An antibody Fv against ribosome-binding factor A

A single tryptophan marks the site we are looking at. It is the only one in this ribosome-binding factor A from Mycoplasmatota, and it sits in a loop between an aspartate and an arginine, beside lysine-rich helices.

The target sequence: MYNIVMNQISLRKKENQVQHLVASILMHDITNVNIQEPVVMDVKLSSDLSYLKVFVTLSGNEQKGIIALNNSALYVRKILAKSLDWRKVPEVKFYLDEVTENGSRIDQILREIQNQK

The starting Fv: VH: EVQLQESGPSLVKPSQTLSLTCSVTGDSIRSDAWSWIRKFPGNKLEYMGYINSSRYTEYHPSLKSRISITRDTSKNQYYLQLNSVTTEDTATYYCARHKLDYWGQGTSVTVSS VL: DIVLTQSPATLSVTPGDSVSLSCRASQSVDDYLHWYQQKSHESPRLLIKYASELMSGIPSRFSGSGSGTDFTLSINSVETEDFGMYFCQQSDDLPYTFGGGTKLEIK

Predicted starting complex, target first:
Amino acid sequence: MYNIVMNQISLRKKENQVQHLVASILMHDITNVNIQEPVVMDVKLSSDLSYLKVFVTLSGNEQKGIIALNNSALYVRKILAKSLDWRKVPEVKFYLDEVTENGSRIDQILREIQNQK
Amino acid sequence: EVQLQESGPSLVKPSQTLSLTCSVTGDSIRSDAWSWIRKFPGNKLEYMGYINSSRYTEYHPSLKSRISITRDTSKNQYYLQLNSVTTEDTATYYCARHKLDYWGQGTSVTVSS
Amino acid sequence: DIVLTQSPATLSVTPGDSVSLSCRASQSVDDYLHWYQQKSHESPRLLIKYASELMSGIPSRFSGSGSGTDFTLSINSVETEDFGMYFCQQSDDLPYTFGGGTKLEIK
């Protein structure tokens, strides 16, 4: 049994690879009506490959949408298992990306300031 | 036992499209990922790309503009299409399960006028 | 692209000899280095995954070692069925790449 402790360069390569793959799965294979326009913003992969955090935005229905995404996590993991040639296939969990939500609010505030004239 | 078999033309003219079929037996292609690899004269192997169960494809960057990998689960087959071939595309072409643990026999393709 | 350099290009041996085949990567691939055998008129056969994990059905005389950039395939007491081409392949980064091969031939 092998312990994998990846350096940061190799971990970043795998994060980039899996981010593209997950983005494609969400675009083409996820048909649940509660999941509205999912976009993968970032991923974090644990250095032992056991856990993958996927940060997404949803255009609406965020609380039901993130629950529905996580109910699909085993399905996503099954596709990853066949597509990745990795030593381990990580467990997947989806999270709402707080940074993008805050950025959209900032843009709205800036537009409101501009319109005060 | 999973078995793969390539089929298609052995001779293709330059500028034409090379089309190959991989027929898979012993398992369904639906839930797995499937690759194409080629071996040039002189024993140089090149990984060309794959298609997975969600129809996601990944291609070698040098081939991206002219390669297409597709599948038909009702026939249990997947396909390689390589457009605008040149004599440099002369090779033995292999289909394989994506983890490269099962390979077809290979099919020799010559690109010549 | 990660370049894998195999040496020697040809290795001539007598059955019963023990041999080592080298594969060097142009940058670290950790242990994402795999070994294949290809005999005349056959397709490649996966021998070793992840530098050292022997595939089911492969004789125990085959072994692999190394990590990072330097990898070795060892055959303890070569048998007549072992003659052929040996390739290394990395799956650490896209595109996946293969080495140029080592031909193991009878002396």

Nothing here is measured: the structures are computed, and each change in binding is a model's judgment of the interface. Numbering runs sequentially along each chain, without an antibody scheme. Binder residues carry VH or VL, and the rest belong to the target.

At the outset, VL faces the Asp85-Trp86-Arg87 loop and the helix bearing Lys13 and Lys14, while VH covers Lys82, Ser83 and Leu21. Each round mutates the working design, the best so far, and is compared with it.

Round 1. We begin with VH Y56F in CDR-H2, where the tyrosine rests against Leu21 and Ser24. The mutation is predicted to be tolerated, with no gain, so we keep tyrosine. Phenylalanine touches the same residues, suggesting that the hydroxyl adds little.

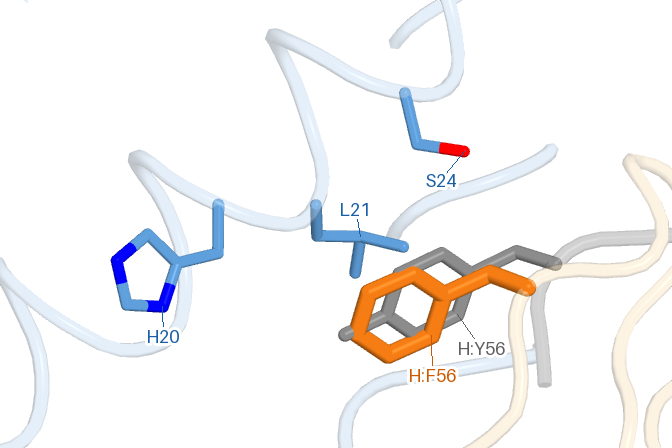
VH Y56F beside His20, Leu21 and Ser24, with the old side chain gray, the new one orange and the target blue. The close-ups each come from a single predicted structure, whose polar contacts are dashed; some don't hold up in repeat predictions, and the text doesn't count them.

Round 2. VH Y56R puts a charge in place of that same ring on Leu21 and Ser24. This is predicted to diminish binding sharply, and the model cannot place the Fv reliably. A flexible, charged side chain is probably a poor partner for leucine, which either aromatic ring can cover.

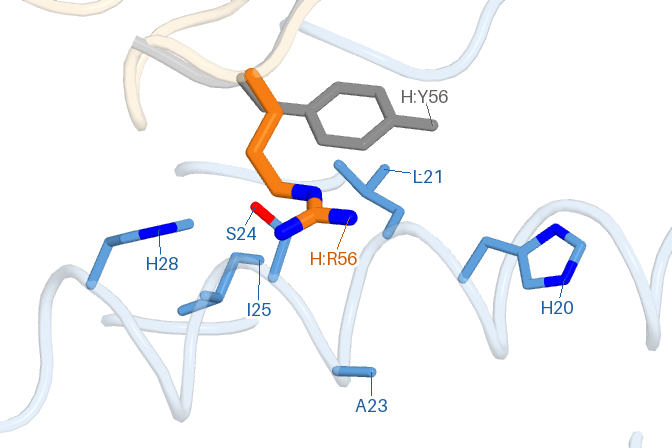
VH Y56R overlaid on the earlier design's pose, near His20, Leu21, Ser24 and His28.

Round 3. Next come VH R55N, VL A51V and VL Y96K. The first two positions have no lasting hold on the target, and VL Tyr96 in CDR-L3 only grazes Asp85. The combination is predicted to boost binding and becomes the working design. VL Lys96 forms a salt bridge with Asp85, while VL Lys49 and VL Tyr50 give up their bonds to that side chain. VH Lys99 gains a hydrogen bond to the Leu84 backbone. The other new residues stay clear of the target, but we cannot credit any single mutation.

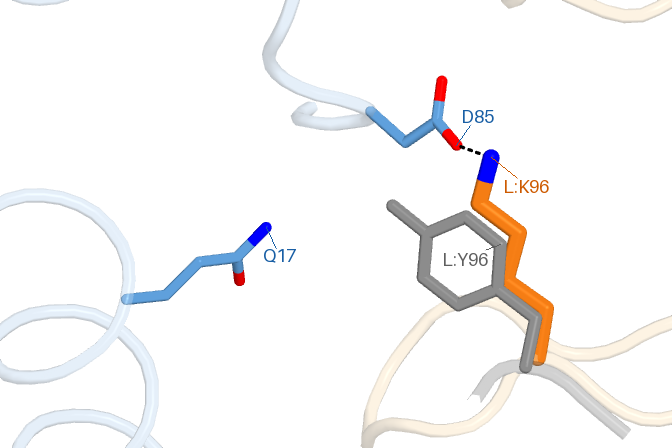
VL Y96K with Gln17 and Asp85.

Round 4. We combine VL Y32F, S91D and L94E. VL Tyr32 lies against Lys14 and Trp86, VL Ser91 brushes Asp85, and VL Leu94 meets Gln17. By the model, this variant is far less likely to bind, and no dependable complex emerges. An aspartate close to Asp85 could be repelled, though the mutations are not separated here.

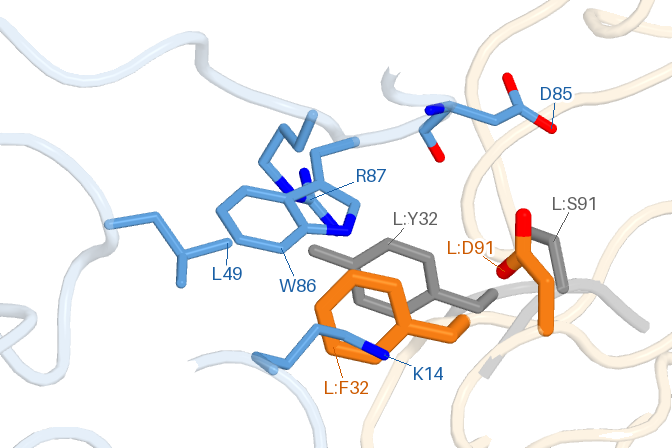
VL Y32F and S91D near Lys14, Asp85, Trp86 and Arg87.

Round 5. Now take VH D32Y, VL Y50W and VL D93S. The aspartates pair with Lys82 and Lys13 respectively, while VL Tyr50 lies along Trp86 and Arg87 and hydrogen-bonds to the loop's backbone. The trio is predicted to bind much worse, with no trustworthy pose. Removing the lysines' acidic partners may be costly, and so may crowding the loop with a larger ring.

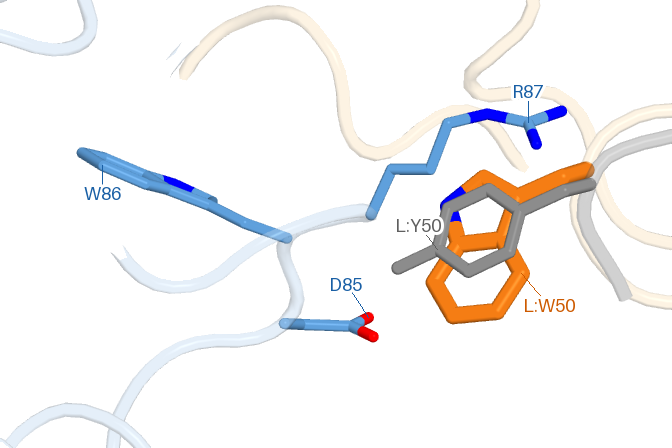
VL Y50W beside Asp85, Trp86 and Arg87.

Round 6. VH S53Q lengthens a CDR-H2 residue that hardly reaches Asp29 and Ile79. The mutation is predicted to be advantageous, and we carry it forward. Glutamine hydrogen-bonds to the Lys78 backbone and lies against Ile79 and Lys82, so its length seems to span a gap that serine leaves open. VH Ala33 also comes against Lys82, while VH Ser54 stays on Asp29 but loses its hydrogen bond.

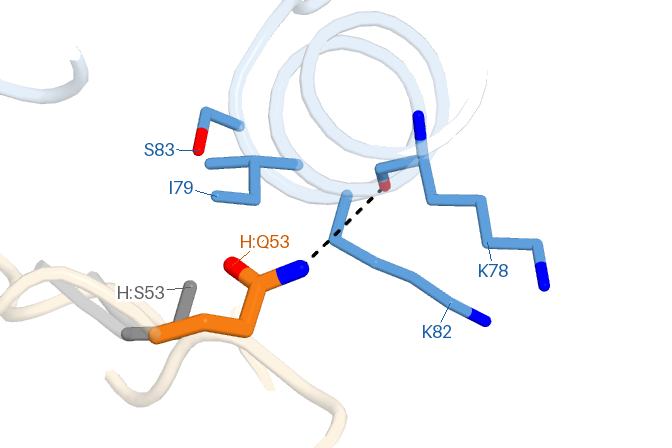
VH S53Q among Lys78, Ile79, Lys82 and Ser83.

Round 7. VL S91V changes a CDR-L3 serine that by now sits against Asp85. The variant is predicted to bind better and takes over as the working design. Valine keeps the contact, and VL Lys96 nestles closer to Asp85. The branched side chain may fill the space more snugly without adding charge.

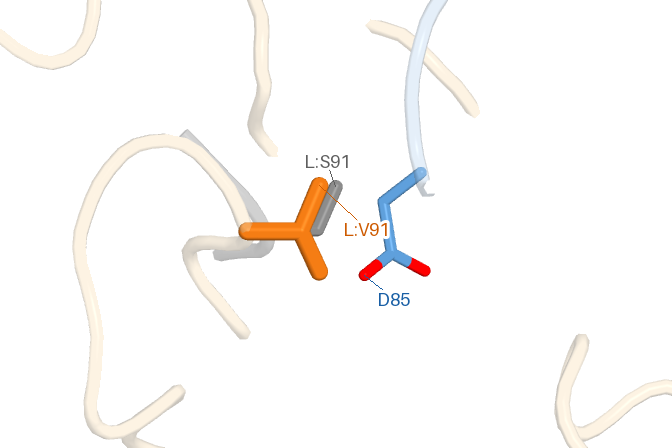
VL S91V next to Asp85.

Round 8. In CDR-L1, VL D30T replaces an aspartate that now only skims Ser10. Predicted binding is about the same, so the working design stands. Threonine makes no persistent contact, as we might expect at the rim of an interface.

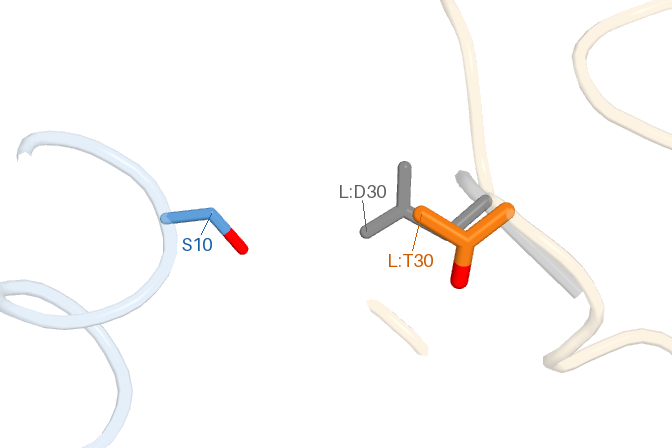
VL D30T near Ser10.

Round 9. Here we make VH K99I, VL Y32D and VL K96Y. VH Lys99 in CDR-H3 touches Lys82 and hydrogen-bonds to the backbone of Ala81 and Leu84. VL Tyr32 covers Lys14, Trp86 and Arg87, and VL Lys96 pairs with Asp85. Together they are predicted to be severely damaging. VL Asp32 finds a salt bridge with Lys14 and VL Tyr96 a hydrogen bond to Gln17, but VH Ile99 loses touch with the target. Its side chain cannot donate hydrogen bonds, which may explain part of the loss.

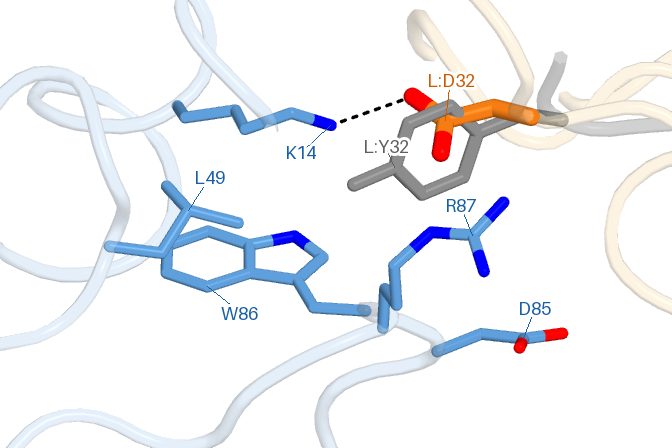
VL Y32D with Lys14, Asp85, Trp86 and Arg87.

Round 10. VL D30A returns to the aspartate at the fringe of Ser10. The model expects no real change in binding, and we leave the working design alone. Alanine, like threonine, stays off the target, so this charge appears dispensable.

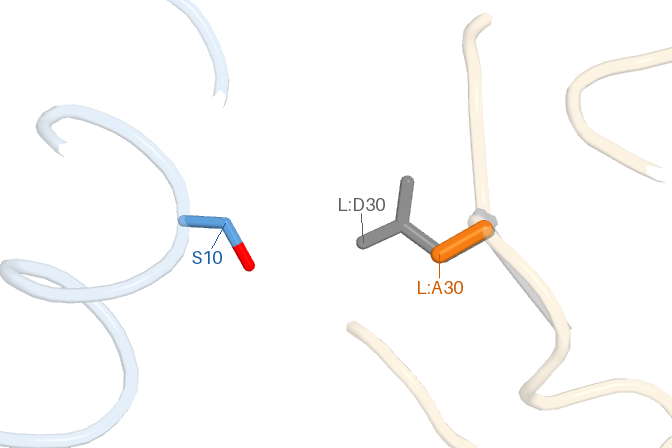
VL D30A near Ser10.

Round 11. We try VL Y50T, E53Y and V91D. All face the tryptophan loop: VL Tyr50 holds its backbone and flanks Trp86, VL Glu53 pairs with Arg87, and VL Val91 abuts Asp85. This set is predicted to diminish binding. The new CDR-L2 residues both lose contact, and VL Asp91 brings its negative charge up to Asp85. Repulsion would fit round 4 too, but the lost CDR-L2 contacts are an equally plausible cause.

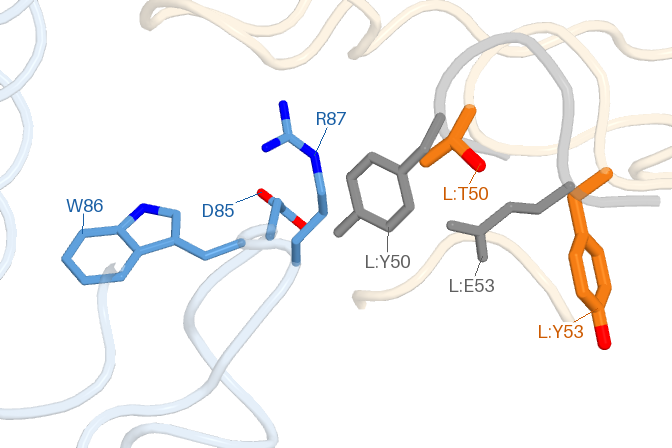
VL Y50T and E53Y facing Asp85, Trp86 and Arg87.

Round 12. Over on the other chain, VH Y50T shortens the tyrosine that leans on Ser83. The variant is less likely to bind, by the model. Threonine falls short of the target, VH Ala33 leaves Lys82, and VH Gln53 loses its bond to Lys78. Although VH His98 gains a hydrogen bond to Asp85, the ring seems to support a whole neighborhood of contacts.

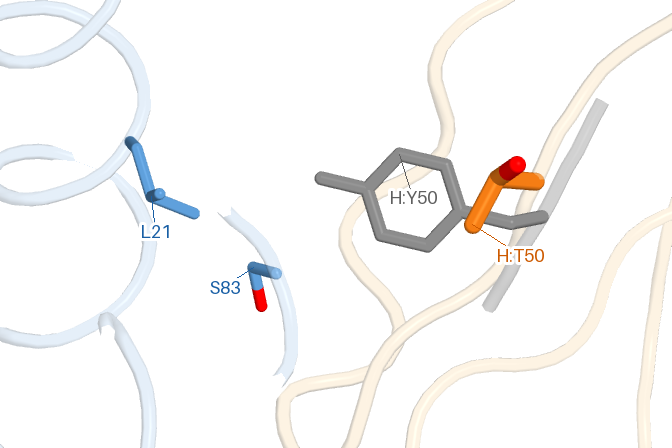
VH Y50T with Leu21 and Ser83.

Round 13. VH S54H, H98S and K99F go in together. VH Ser54 touches Asp29, VH His98 hydrogen-bonds to the Ser83 backbone, and VH Lys99 to that of Ala81 and Leu84. The predicted damage is large, and the model settles on no convincing arrangement. CDR-H3 may have lost its grip on the backbone where the helix ends, though the histidine near Asp29 could contribute.

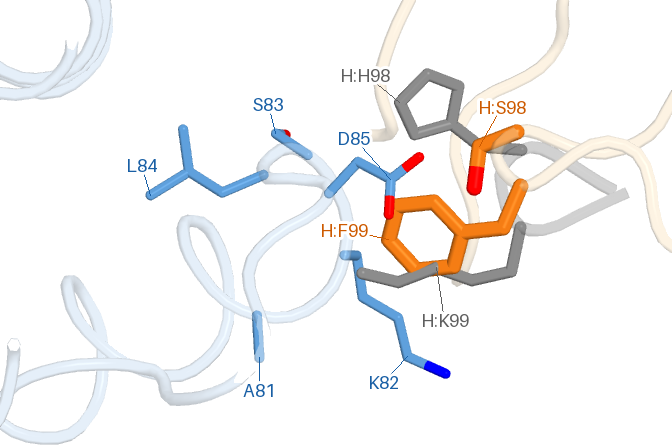
VH K99F and H98S along Ala81, Lys82, Ser83, Leu84 and Asp85.

Round 14. VL K96P removes the lysine that forms a salt bridge with Asp85. It is predicted to be tolerated, without improving on the working design. Proline makes no regular contact, but VL His34 and VL Tyr50 now hydrogen-bond to Asp85. They may compensate, and the result warns us against crediting round 3 to the salt bridge alone.

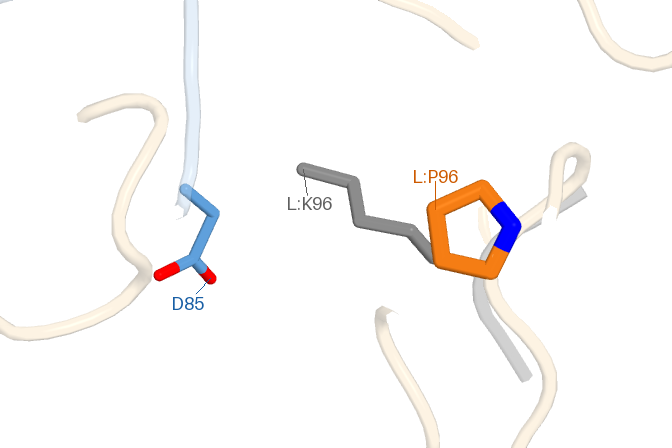
VL K96P near Asp85.

Round 15. VH K99H changes only the lysine that reaches the Ala81 and Leu84 backbone. The variant is predicted to bind about as well, and lysine stays. Histidine still touches Lys82 and hydrogen-bonds to the backbone of Lys82 and Leu84. Since isoleucine and phenylalanine appear only in weaker combinations, we can tentatively infer a preference for a hydrogen-bond donor.

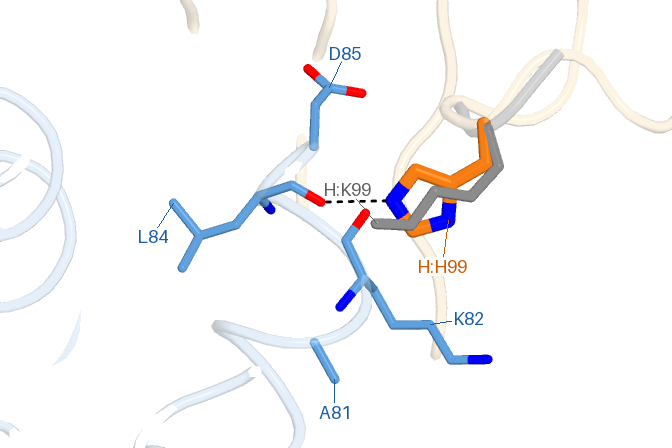
VH K99H with Ala81, Lys82, Leu84 and Asp85.

Round 16. VH Y50D offers an acid in place of the ring on Ser83. The model predicts worse binding. Aspartate does not engage the target, and VH Ala33 and VH Lys99 both slip off Lys82, though VH His98 bonds to its backbone. With threonine and aspartate faring alike, lost bulk is the simplest explanation.

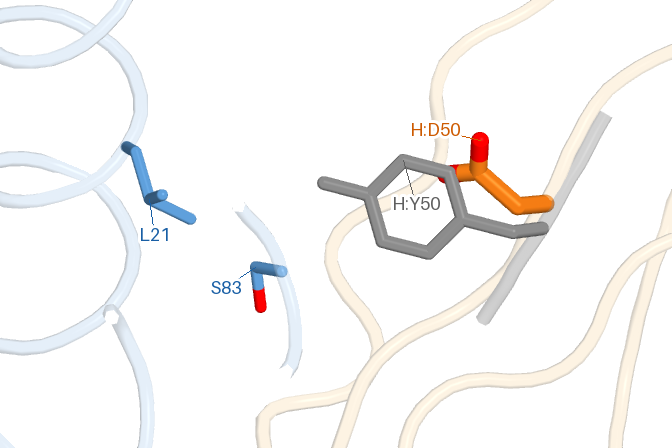
VH Y50D with Leu21 and Ser83.

Round 17. VL Y32S trims away the ring spanning Lys14, Trp86 and Arg87. Predicted binding is essentially unchanged, so we keep tyrosine. Serine has no stable contact, VL Tyr50 adds a backbone hydrogen bond to Arg87, and a few contacts elsewhere lapse. The contacts do not readily explain this tolerance, but losing the ring is unlikely by itself to account for round 9.

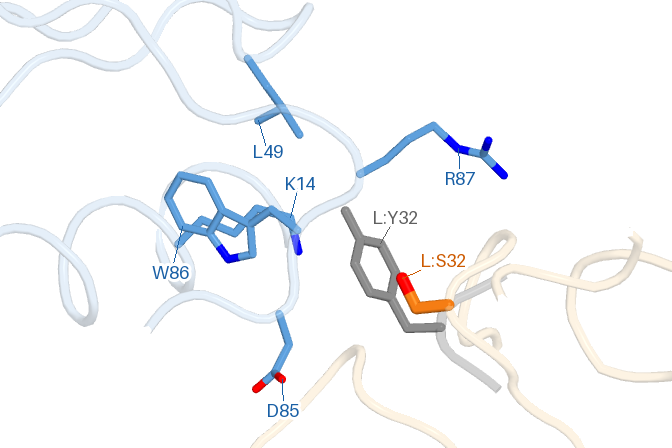
VL Y32S with Lys14, Asp85, Trp86 and Arg87.

The best design overall is the one from round 7, carrying VH S53Q and R55N with VL A51V, S91V and Y96K. It is predicted to bind far better than the start, with a confidently modelled interface.

Its sequence: VH: EVQLQESGPSLVKPSQTLSLTCSVTGDSIRSDAWSWIRKFPGNKLEYMGYINQSNYTEYHPSLKSRISITRDTSKNQYYLQLNSVTTEDTATYYCARHKLDYWGQGTSVTVSS VL: DIVLTQSPATLSVTPGDSVSLSCRASQSVDDYLHWYQQKSHESPRLLIKYVSELMSGIPSRFSGSGSGTDFTLSINSVETEDFGMYFCQQVDDLPKTFGGGTKLEIK

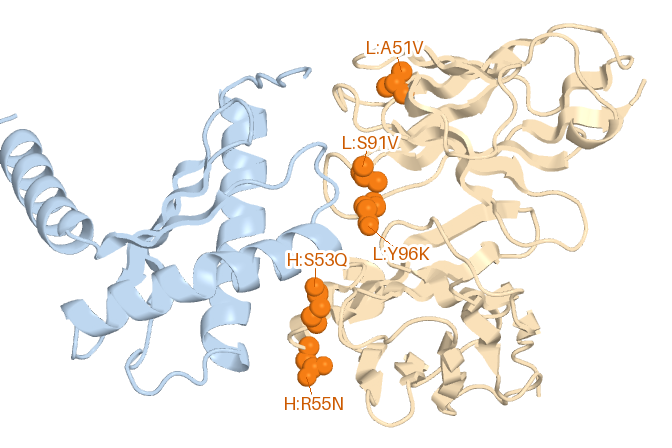
The whole final complex, with the target pale blue, the binder pale orange and the side chains that differ from the start as orange spheres.

So what does this target want? The clearest predictions favor an aromatic ring at VH 56 over Leu21, the bulk of tyrosine at VH 50 against Ser83, glutamine at VH 53 reaching the Lys78 backbone, and a compact, neutral valine at VL 91 beside Asp85. Lysine or histidine serves at VH 99, bonding to the backbone around Leu84.

With less certainty, because they change only in combinations, the predictions favor keeping VH His98 on Ser83, VL Tyr50 along the tryptophan loop, and acids at VH 32, VL 53 and VL 93 opposite Lys82, Arg87 and Lys13. VL 30, 32 and 96 leave some room for variation.

The model disfavors arginine at VH 56, short side chains at VH 50 and, more tentatively, an acid at VL 91 or a purely hydrophobic residue at VH 99.